# Substitutions in a nanobody designed against a DUF3850 protein

## The target and its site

The target is a bacterial protein containing a DUF3850 domain. The site combines a helix bearing E10, Y11, A14 and A17, loop residues that include W8, G18 to T21 and R67, and strands carrying F22, Y60, V72 and A74.

Target sequence: MVHELKIWPEYFDAVEAGLKTFEIRQDDRGYKSGDVLTLREYDPTEQAYTGRALCRRVTYTSTFAQRAGYVVMALGNIDRSRVNVRTEQTIP

The binder is a 124-residue nanobody, numbered sequentially along its chain and not by an antibody scheme.

Starting design: QVQLQESGGGLVQAGGSLKLSCTASGLTGEILAMGWFRQIARKKREFVASIATILGLTNYLDSVKGRFIISRDDAKNTLYLQMNSLKPEDTAVYYCAALIEYIRGGRPRYSTYWGQGTQVTVSS

Here is the predicted structure of the unmutated complex.
């Protein structure tokens, strides 16, 4: 399953850098191990997507010590066959 | 004010070991993740390792896997990096980072804080 989620630029940078290896979300979609998250950078000041995105695989989920209805998702590297998940938007 | 204080750097011979420490103080919220980054002269700051406090999730730069071990002492708010089998290529200033959640206007917010760095020098 693939889920598209908004993420603010500061949090996007932390995921990209490798510091933020998890996502905490209200479990409104039944997130499961093996699912893919497409994290689309959304600038709340400009109220627009920036054009950057990352894909991560959900490797593990847990509700331990979370508010009711929330899930923690561990994020792993993407499948290398998904070349379109890297959004480096450059003119070569 | 959140402050991160690194220690444990120094000069070591290739093949040697060092253990870095980073203590967080002045916390305004809950630490969600901590990590180590390094800056080699004239290059961009590079991710080395991270640990999330939730579930103890760890991640490593490929070139340090099996040599470096990240760990944390929750009671002391202290992050460690055990660096084994050190190579001259590991020479860098090592920085601690923490991702901290705080509540603002009734909503959770996240900020990343950085230490000032500790020098690690690995000689041949």
């Amino acid at each position: 399953m693939v889920h598209e989620l908004k993420i603010w630029p500061e949090y996007f940078d932390a995921v990209e850098a490798g510091l933020k290896t998890f996502e905490i979300r209200q479990d409104d979609r039944g997130y499961k191990s093996g699912d893919v998250l497409t994290l689309r950078e959304y600038d709340p000041t400009e109220q627009a997507y920036t054009g950057r995105a990352l894909c991560r695989r959900v490797t593990y989920t847990s509700t331990f010590a979370q508010r009711a209805g929330y899930v923690v998702m561990a994020l792993g590297n993407i499948d290398r066959s998904r070349v379109n998940v890297r959004t480096e938007q450059t003119i070569p | 004010q959140v402050q991160l204080q690194e220690s444990g750097g120094g000069l070591v011979q290739a093949g040697g070991s060092l253990k870095l420490s980073c203590t967080a103080s002045g916390l305004t919220g809950e630490i969600l993740a901590m990590g180590w980054f390094r800056q080699i002269a004239r290059k961009k700051r590079e991710f080395v390792a991270s640990i999330a406090t939730i579930l103890g999730l760890t991640n490593y730069l490929d070139s340090v896997k099996g040599r470096f071990i990240i760990s944390r002492d929750d009671a002391k708010n202290t992050l460690y990096l055990q660096m084994n089998s050190l190579k001259p290529e590991d020479t860098a200033v090592y920085y601690c980072a923490a991702l901290i959640e705080y509540i603002r206007g009734g909503r959770p917010r996240y900020s990343t804080y950085w230490g000032q760095g500790t020098q690690v020098t690995v000689s041949s």

All structures and binding outcomes here are predictions, and none comes from an experiment. Each trial makes one substitution in the binder and compares the result with the incumbent, the best design so far.

## Trial 1: A52L

According to the structural model, A52L decreases binding to the target. The CDR2 alanine rests against target F22, whereas the leucine variant cannot be placed reliably on the target. Leucine's branched side chain may fit poorly beside the ring, although there are no new contacts to check this against. The starting design remains the incumbent.

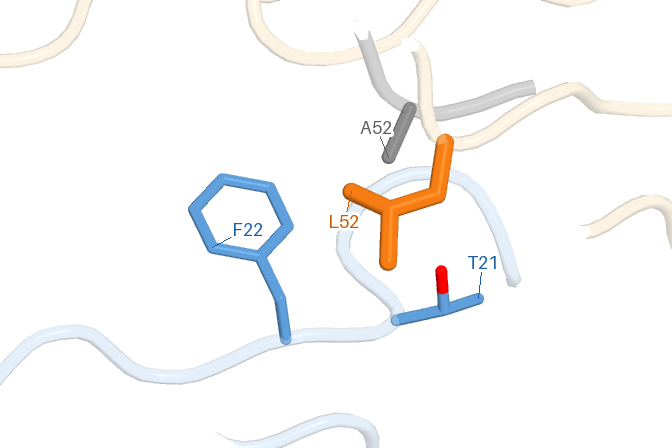
A52L beside target T21 and F22, with the old side chain in gray, the new one in orange and target residues in blue. Dashes in these pictures mark polar contacts in a single prediction; the text goes by what most predictions agree on, which may be fewer bonds.

## Trial 2: A52N

For the binder in complex with the target, A52N is predicted to be affinity-neutral. Asparagine keeps the contact with target F22 and adds a hydrogen bond to T21. Nearby, binder I54 gains target F22 while binder L57 loses target A74, so the changes may cancel. Asparagine is close to leucine in size, which suggests that shape or polarity matters here as well as bulk. Alanine stays.

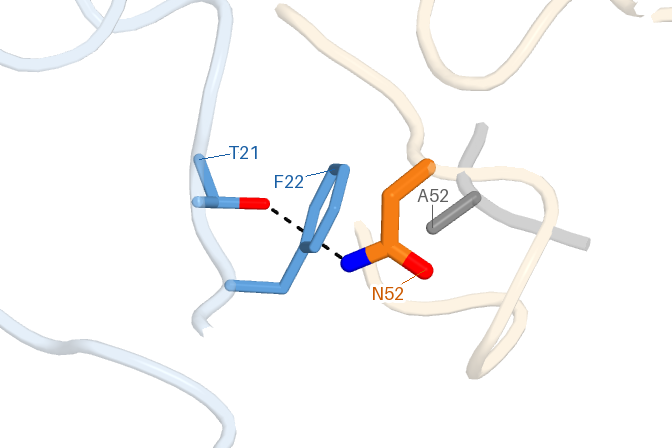
A52N with target T21 and F22.

## Trial 3: T58I

T58I, when compared with the incumbent, produces tighter predicted binding. Neither threonine nor isoleucine at this CDR2 position makes lasting contact with the target. Their neighbours do change: binder I54 now meets target F22, and binder L57 meets target T21. The benefit is presumably indirect, through how the loop sits. T58I is carried forward.

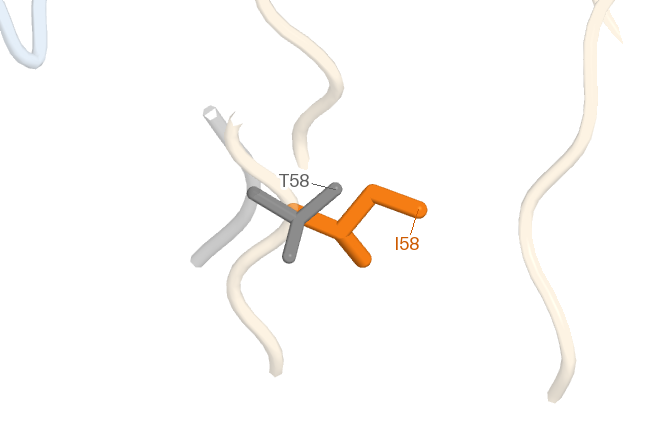
T58I, with no target residue near enough to be drawn.

## Trial 4: G35Y

Relative to the incumbent, G35Y is expected to bind far worse. This CDR1 glycine only grazes target L19, and the tyrosine variant yields no dependable complex. Glycine has no side chain, so a light contact need not mean there is room for an aromatic ring. Crowding is the likely problem, and G35 stays.

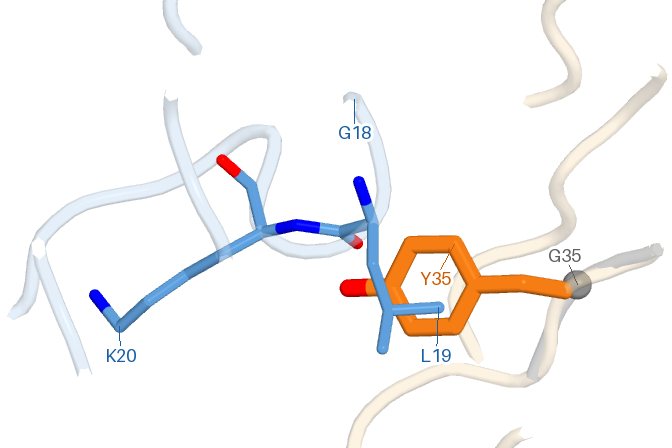
G35Y laid onto the earlier design's pose, with target G18, L19 and K20.

## Trial 5: Y110E

According to the structural model, Y110E leaves binding essentially unaffected. The CDR3 tyrosine lies against target Y11 and K20 and makes a backbone hydrogen bond to Y11. Glutamate keeps both interactions with Y11 and forms a salt bridge with K20, while binder A97 and T112 gain contact with target L19. The charge pair may only make up for the lost ring. The incumbent is unchanged.

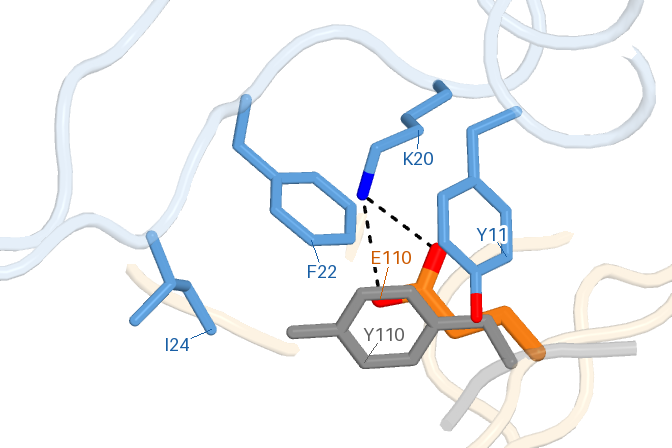
Y110E with target Y11, K20, F22 and I24.

## Trial 6: P108Y

In the modelled complex, P108Y is an affinity-neutral change. The CDR3 proline just brushes target R67, and tyrosine settles against it more fully. Aromatic rings often pair well with arginine, but this contact seems to add little, perhaps because it is peripheral. Proline is retained.

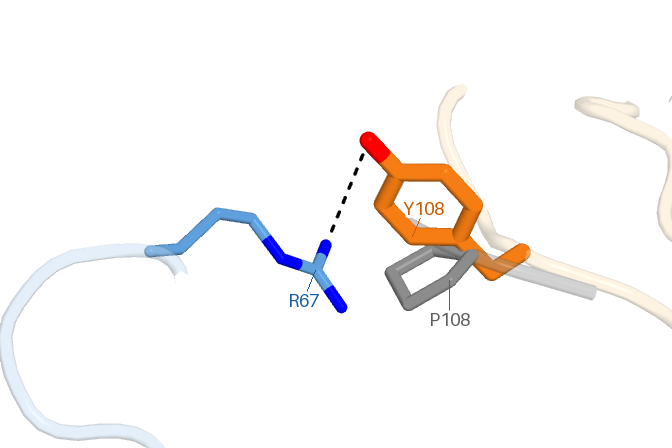
P108Y with target R67.

## Trial 7: I54H

Compared with the incumbent, I54H produces looser predicted binding. In CDR2, isoleucine sits against a hydrophobic group of target residues, F22, I24 and V72. Histidine loses F22 and I24 and only skims Q66 and V72. Its polar ring appears a poor match for this surface, and the substitution is dropped.

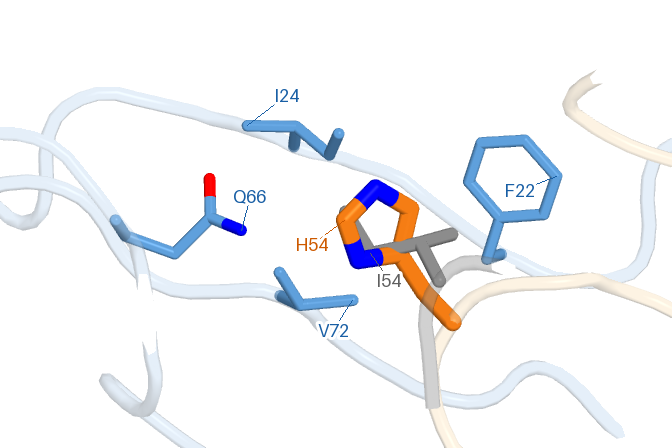
I54H with target F22, I24, Q66 and V72.

## Trial 8: S50Y

Relative to the incumbent, S50Y probably binds much worse, according to the prediction. The CDR2 serine hydrogen-bonds to the backbone of target G18. With tyrosine, the model finds no convincing arrangement of the two proteins. Tyrosine also has a hydroxyl, but holds it much farther out, so it plausibly both forfeits the bond and crowds the target loop. S50 stays.

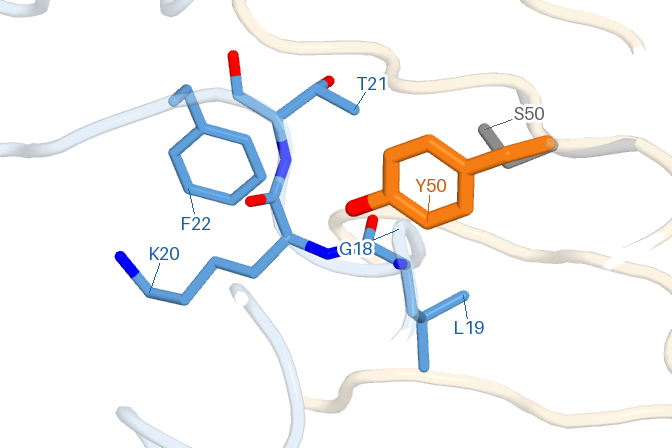
S50Y laid onto the earlier design's pose, with target residues G18 to F22.

## Trial 9: N59F

The structural model indicates that N59F leaves binding about where it was. The CDR2 asparagine makes marginal contact with target T21, and phenylalanine leans firmly on the same residue. Covering more of this small, partly polar side chain apparently earns little. The incumbent stands.

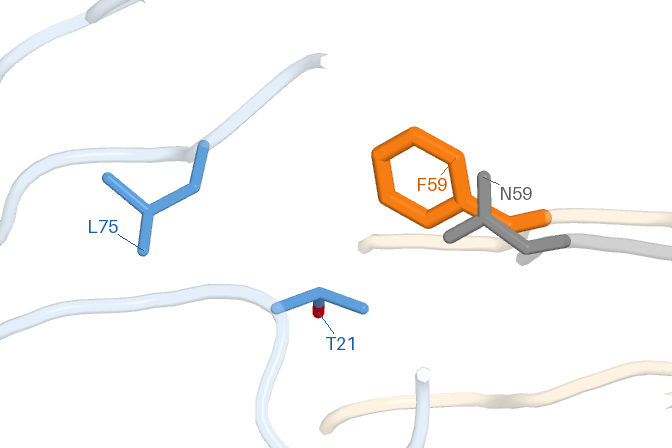
N59F with target T21 and L75.

## Trial 10: I54P

For the binder on its target, I54P is predicted to enhance affinity. Isoleucine contacts target F22, I24 and V72, while proline keeps only F22, so the extent of contact does not explain the gain. Proline restricts the backbone and may hold CDR2 in a useful shape. Unlike histidine, it also preserves a nonpolar contact with F22. The incumbent becomes T58I/I54P.

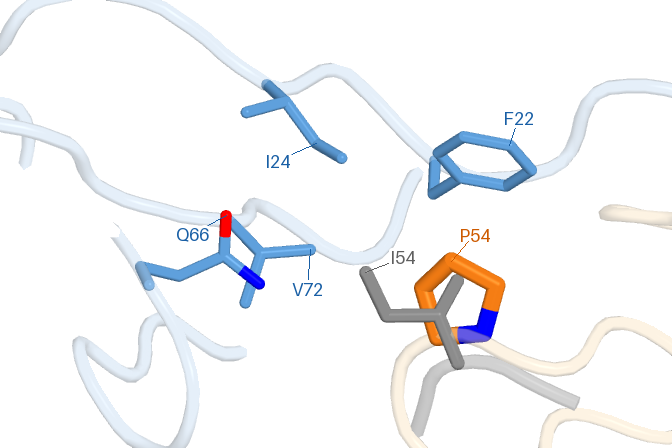
I54P with target F22, I24, Q66 and V72.

## Trial 11: L55Y

L55Y produces far looser predicted binding than the incumbent. The CDR2 leucine nestles among Y60, V72 and A74 on the target's strands, and the tyrosine variant has no trustworthy docked structure. This patch seems to suit an aliphatic side chain better than a longer, rigid ring with a polar tip. Leucine is kept.

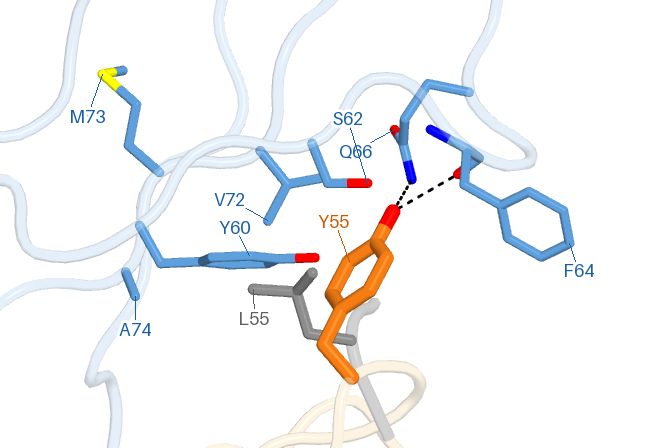
L55Y with target Y60, S62, F64, Q66, V72, M73 and A74.

## Trial 12: L99V

Relative to the incumbent, L99V is expected to bind much worse. The CDR3 leucine spans target L19, K20 and F22, but valine reaches only L19. Binder A97 gains contact with target L19 as binder A33 loses it. Valine is hydrophobic too, so the likely shortcoming is its shorter reach. L99 stays.

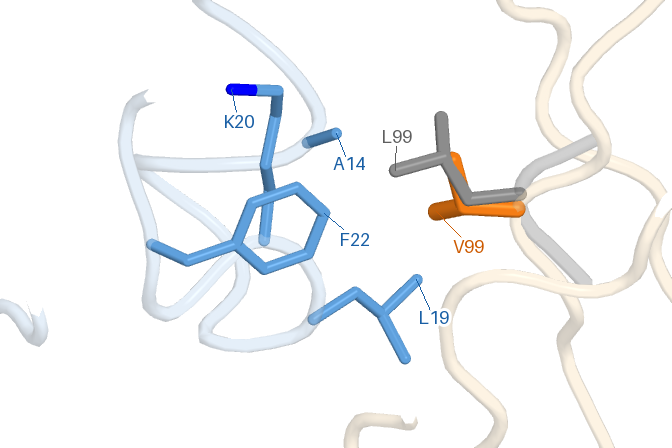
L99V with target A14, L19, K20 and F22.

## Trial 13: N59D

According to the model, N59D has no appreciable effect on binding. Asparagine's faint contact with target T21 gives way to an aspartate with no consistent partner. Since amide, aromatic and acidic side chains all fare alike, this CDR2 position probably contributes little. The incumbent keeps N59.

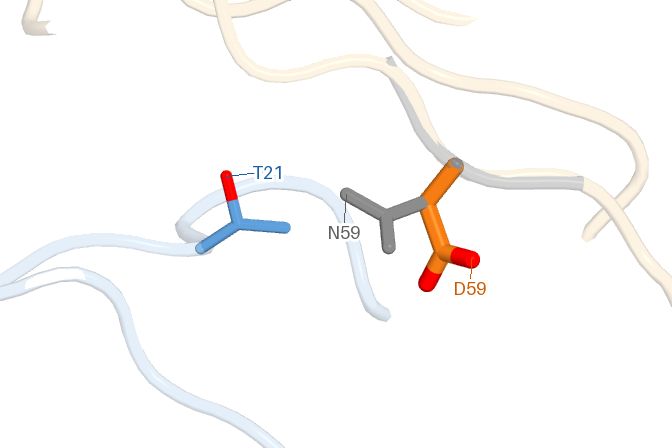
N59D with target T21.

## Trial 14: L99I

In complex with the target, the L99I variant is computed to be affinity-neutral. Isoleucine keeps leucine's contacts with target L19 and K20 but loses F22, and binder T112 gains a backbone hydrogen bond to target E10. Valine also loses F22, so the difference between these two variants may lie in reaching K20, with possible help from the new bond. Leucine remains.

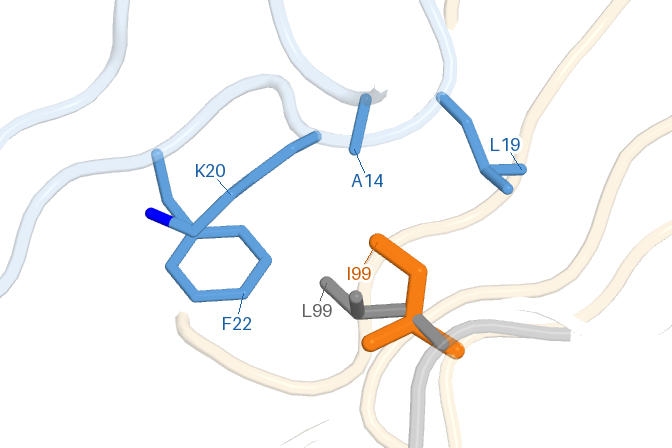
L99I with target A14, L19, K20 and F22.

## Trial 15: A97V

When compared with the incumbent, A97V produces looser binding in the model. The CDR3 alanine lightly touches target L19, and valine presses on it more closely. However, binder L99 loses target F22, and the backbone hydrogen bond to target Y11 comes from binder P108 instead of Y110. The extra bulk may shift CDR3 enough to outweigh the local gain. A97 stays.

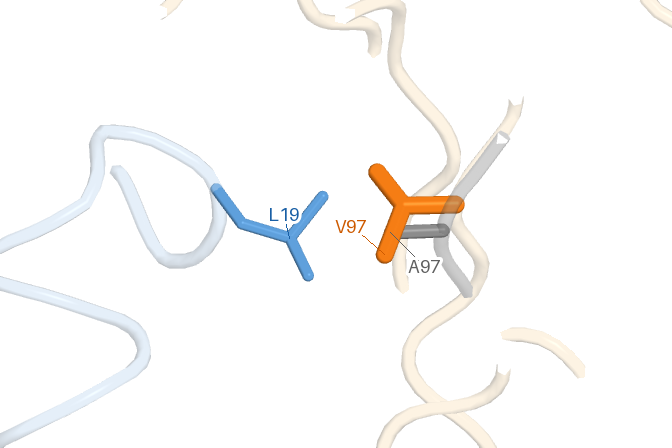
A97V with target L19.

## Trial 16: P108A

Relative to the incumbent, P108A is predicted to bind about the same. In this background the CDR3 proline has only a glancing contact with target Y11, as does alanine. Together with P108Y, this suggests that neither proline's rigidity nor side-chain size matters much here. The incumbent is unchanged.

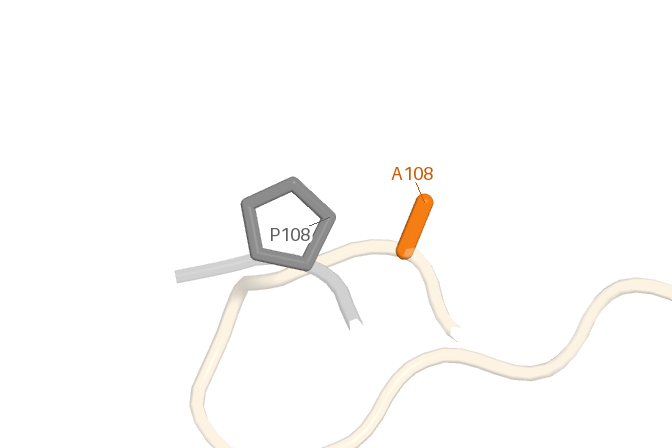
P108A, with no target residue within drawing range.

## Trial 17: Y110E

According to the structural model, Y110E increases binding on the T58I/I54P background. Glutamate stays against target Y11 and replaces tyrosine's contact with K20 by a salt bridge, although the backbone hydrogen bond to Y11 is lost. A negative charge is a natural partner for this lysine.

The same substitution forms the same bridge in trial 5 without a predicted gain. The backgrounds differ only by I54P, so its value appears to depend on context, in a way the contacts do not explain. Y110E joins the incumbent.

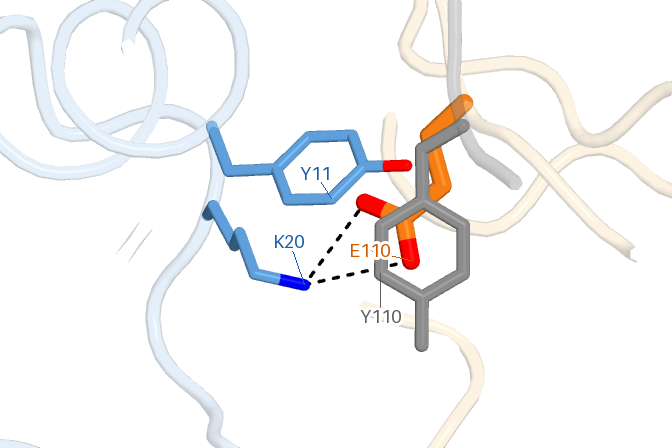
Y110E with target Y11 and K20.

## Trial 18: S111H

For the binder in complex with the target, S111H is predicted to be affinity-enhancing. The CDR3 serine has no stable contact with the target, whereas histidine lies against target E10 and hydrogen-bonds to it. The longer side chain can bring a hydrogen-bond donor to the carboxylate, which probably accounts for the gain. S111H is carried forward.

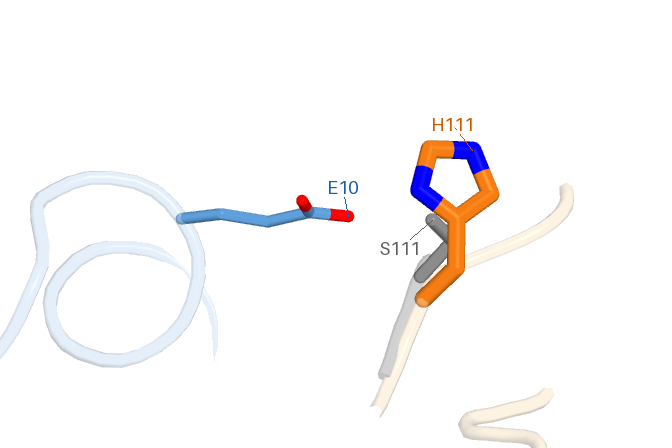
S111H with target E10.

## Trial 19: R109N

R109N produces much looser predicted binding than the incumbent. The CDR3 arginine lies against target W8, while asparagine makes only fleeting contact with W8 and Y11. Arginine's long chain and flat, positively charged end suit a tryptophan ring, and a short neutral amide probably cannot replace them. R109 stays.

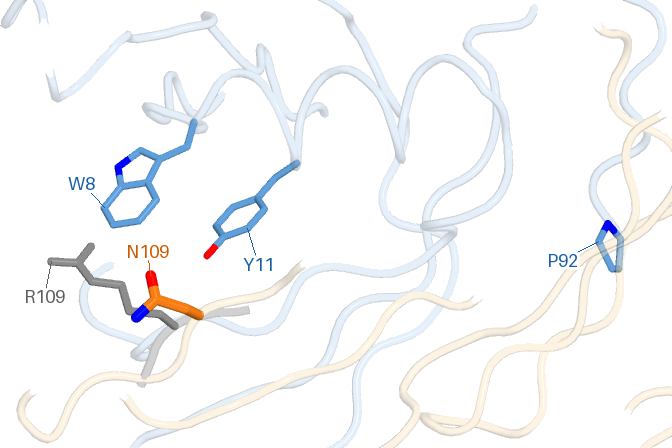
R109N with target W8, Y11 and P92.

## The resulting design

The best design overall is I54P/T58I/Y110E/S111H. It is predicted to bind far better than the starting design, with moderate confidence in the modelled interface. In that model, binder E110 makes the backbone hydrogen bond to target Y11 as well as the salt bridge to K20, and binder T112 makes a backbone hydrogen bond to target E10.

Final design: QVQLQESGGGLVQAGGSLKLSCTASGLTGEILAMGWFRQIARKKREFVASIATPLGLINYLDSVKGRFIISRDDAKNTLYLQMNSLKPEDTAVYYCAALIEYIRGGRPREHTYWGQGTQVTVSS

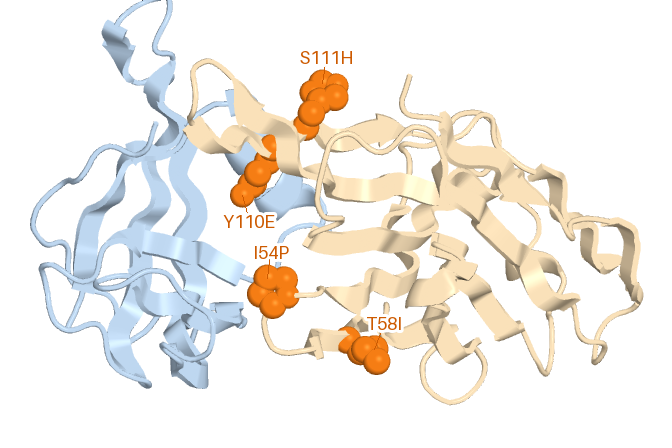
The whole final complex, with the target in pale blue, the binder in pale orange and side chains that differ from the start as orange spheres.

## What this target wants from a binder

The predictions favor a closely fitted, mostly nonpolar core. Binder position 99 needs an aliphatic side chain, leucine or isoleucine, long enough to reach both L19 and K20 on the target. Binder L55 suits the target's Y60, V72 and A74, and proline at binder 54 is the preferred partner for target F22. Isoleucine at binder 58 helps without touching the target. Binder L32, A33, F37, F47 and L57 also line the interface, but none is tested by substitution.

Around that core, the predictions favor specific pairings: binder S50 with the backbone of target G18, binder R109 with target W8, and binder H111 with target E10. Glutamate at binder 110 pairs with target K20, though its advantage appears only with P54 present.

The models argue against tyrosine at binder 35, 50 or 55, leucine at 52, histidine at 54 and valine at 97, and against shortening 99 to valine or 109 to asparagine. Binder positions 59 and 108 tolerate the substitutions tried but gain nothing from them. On this target, added contact alone is a poor guide to predicted binding, and each side chain has to be judged by its fit and its effect on the surrounding loop.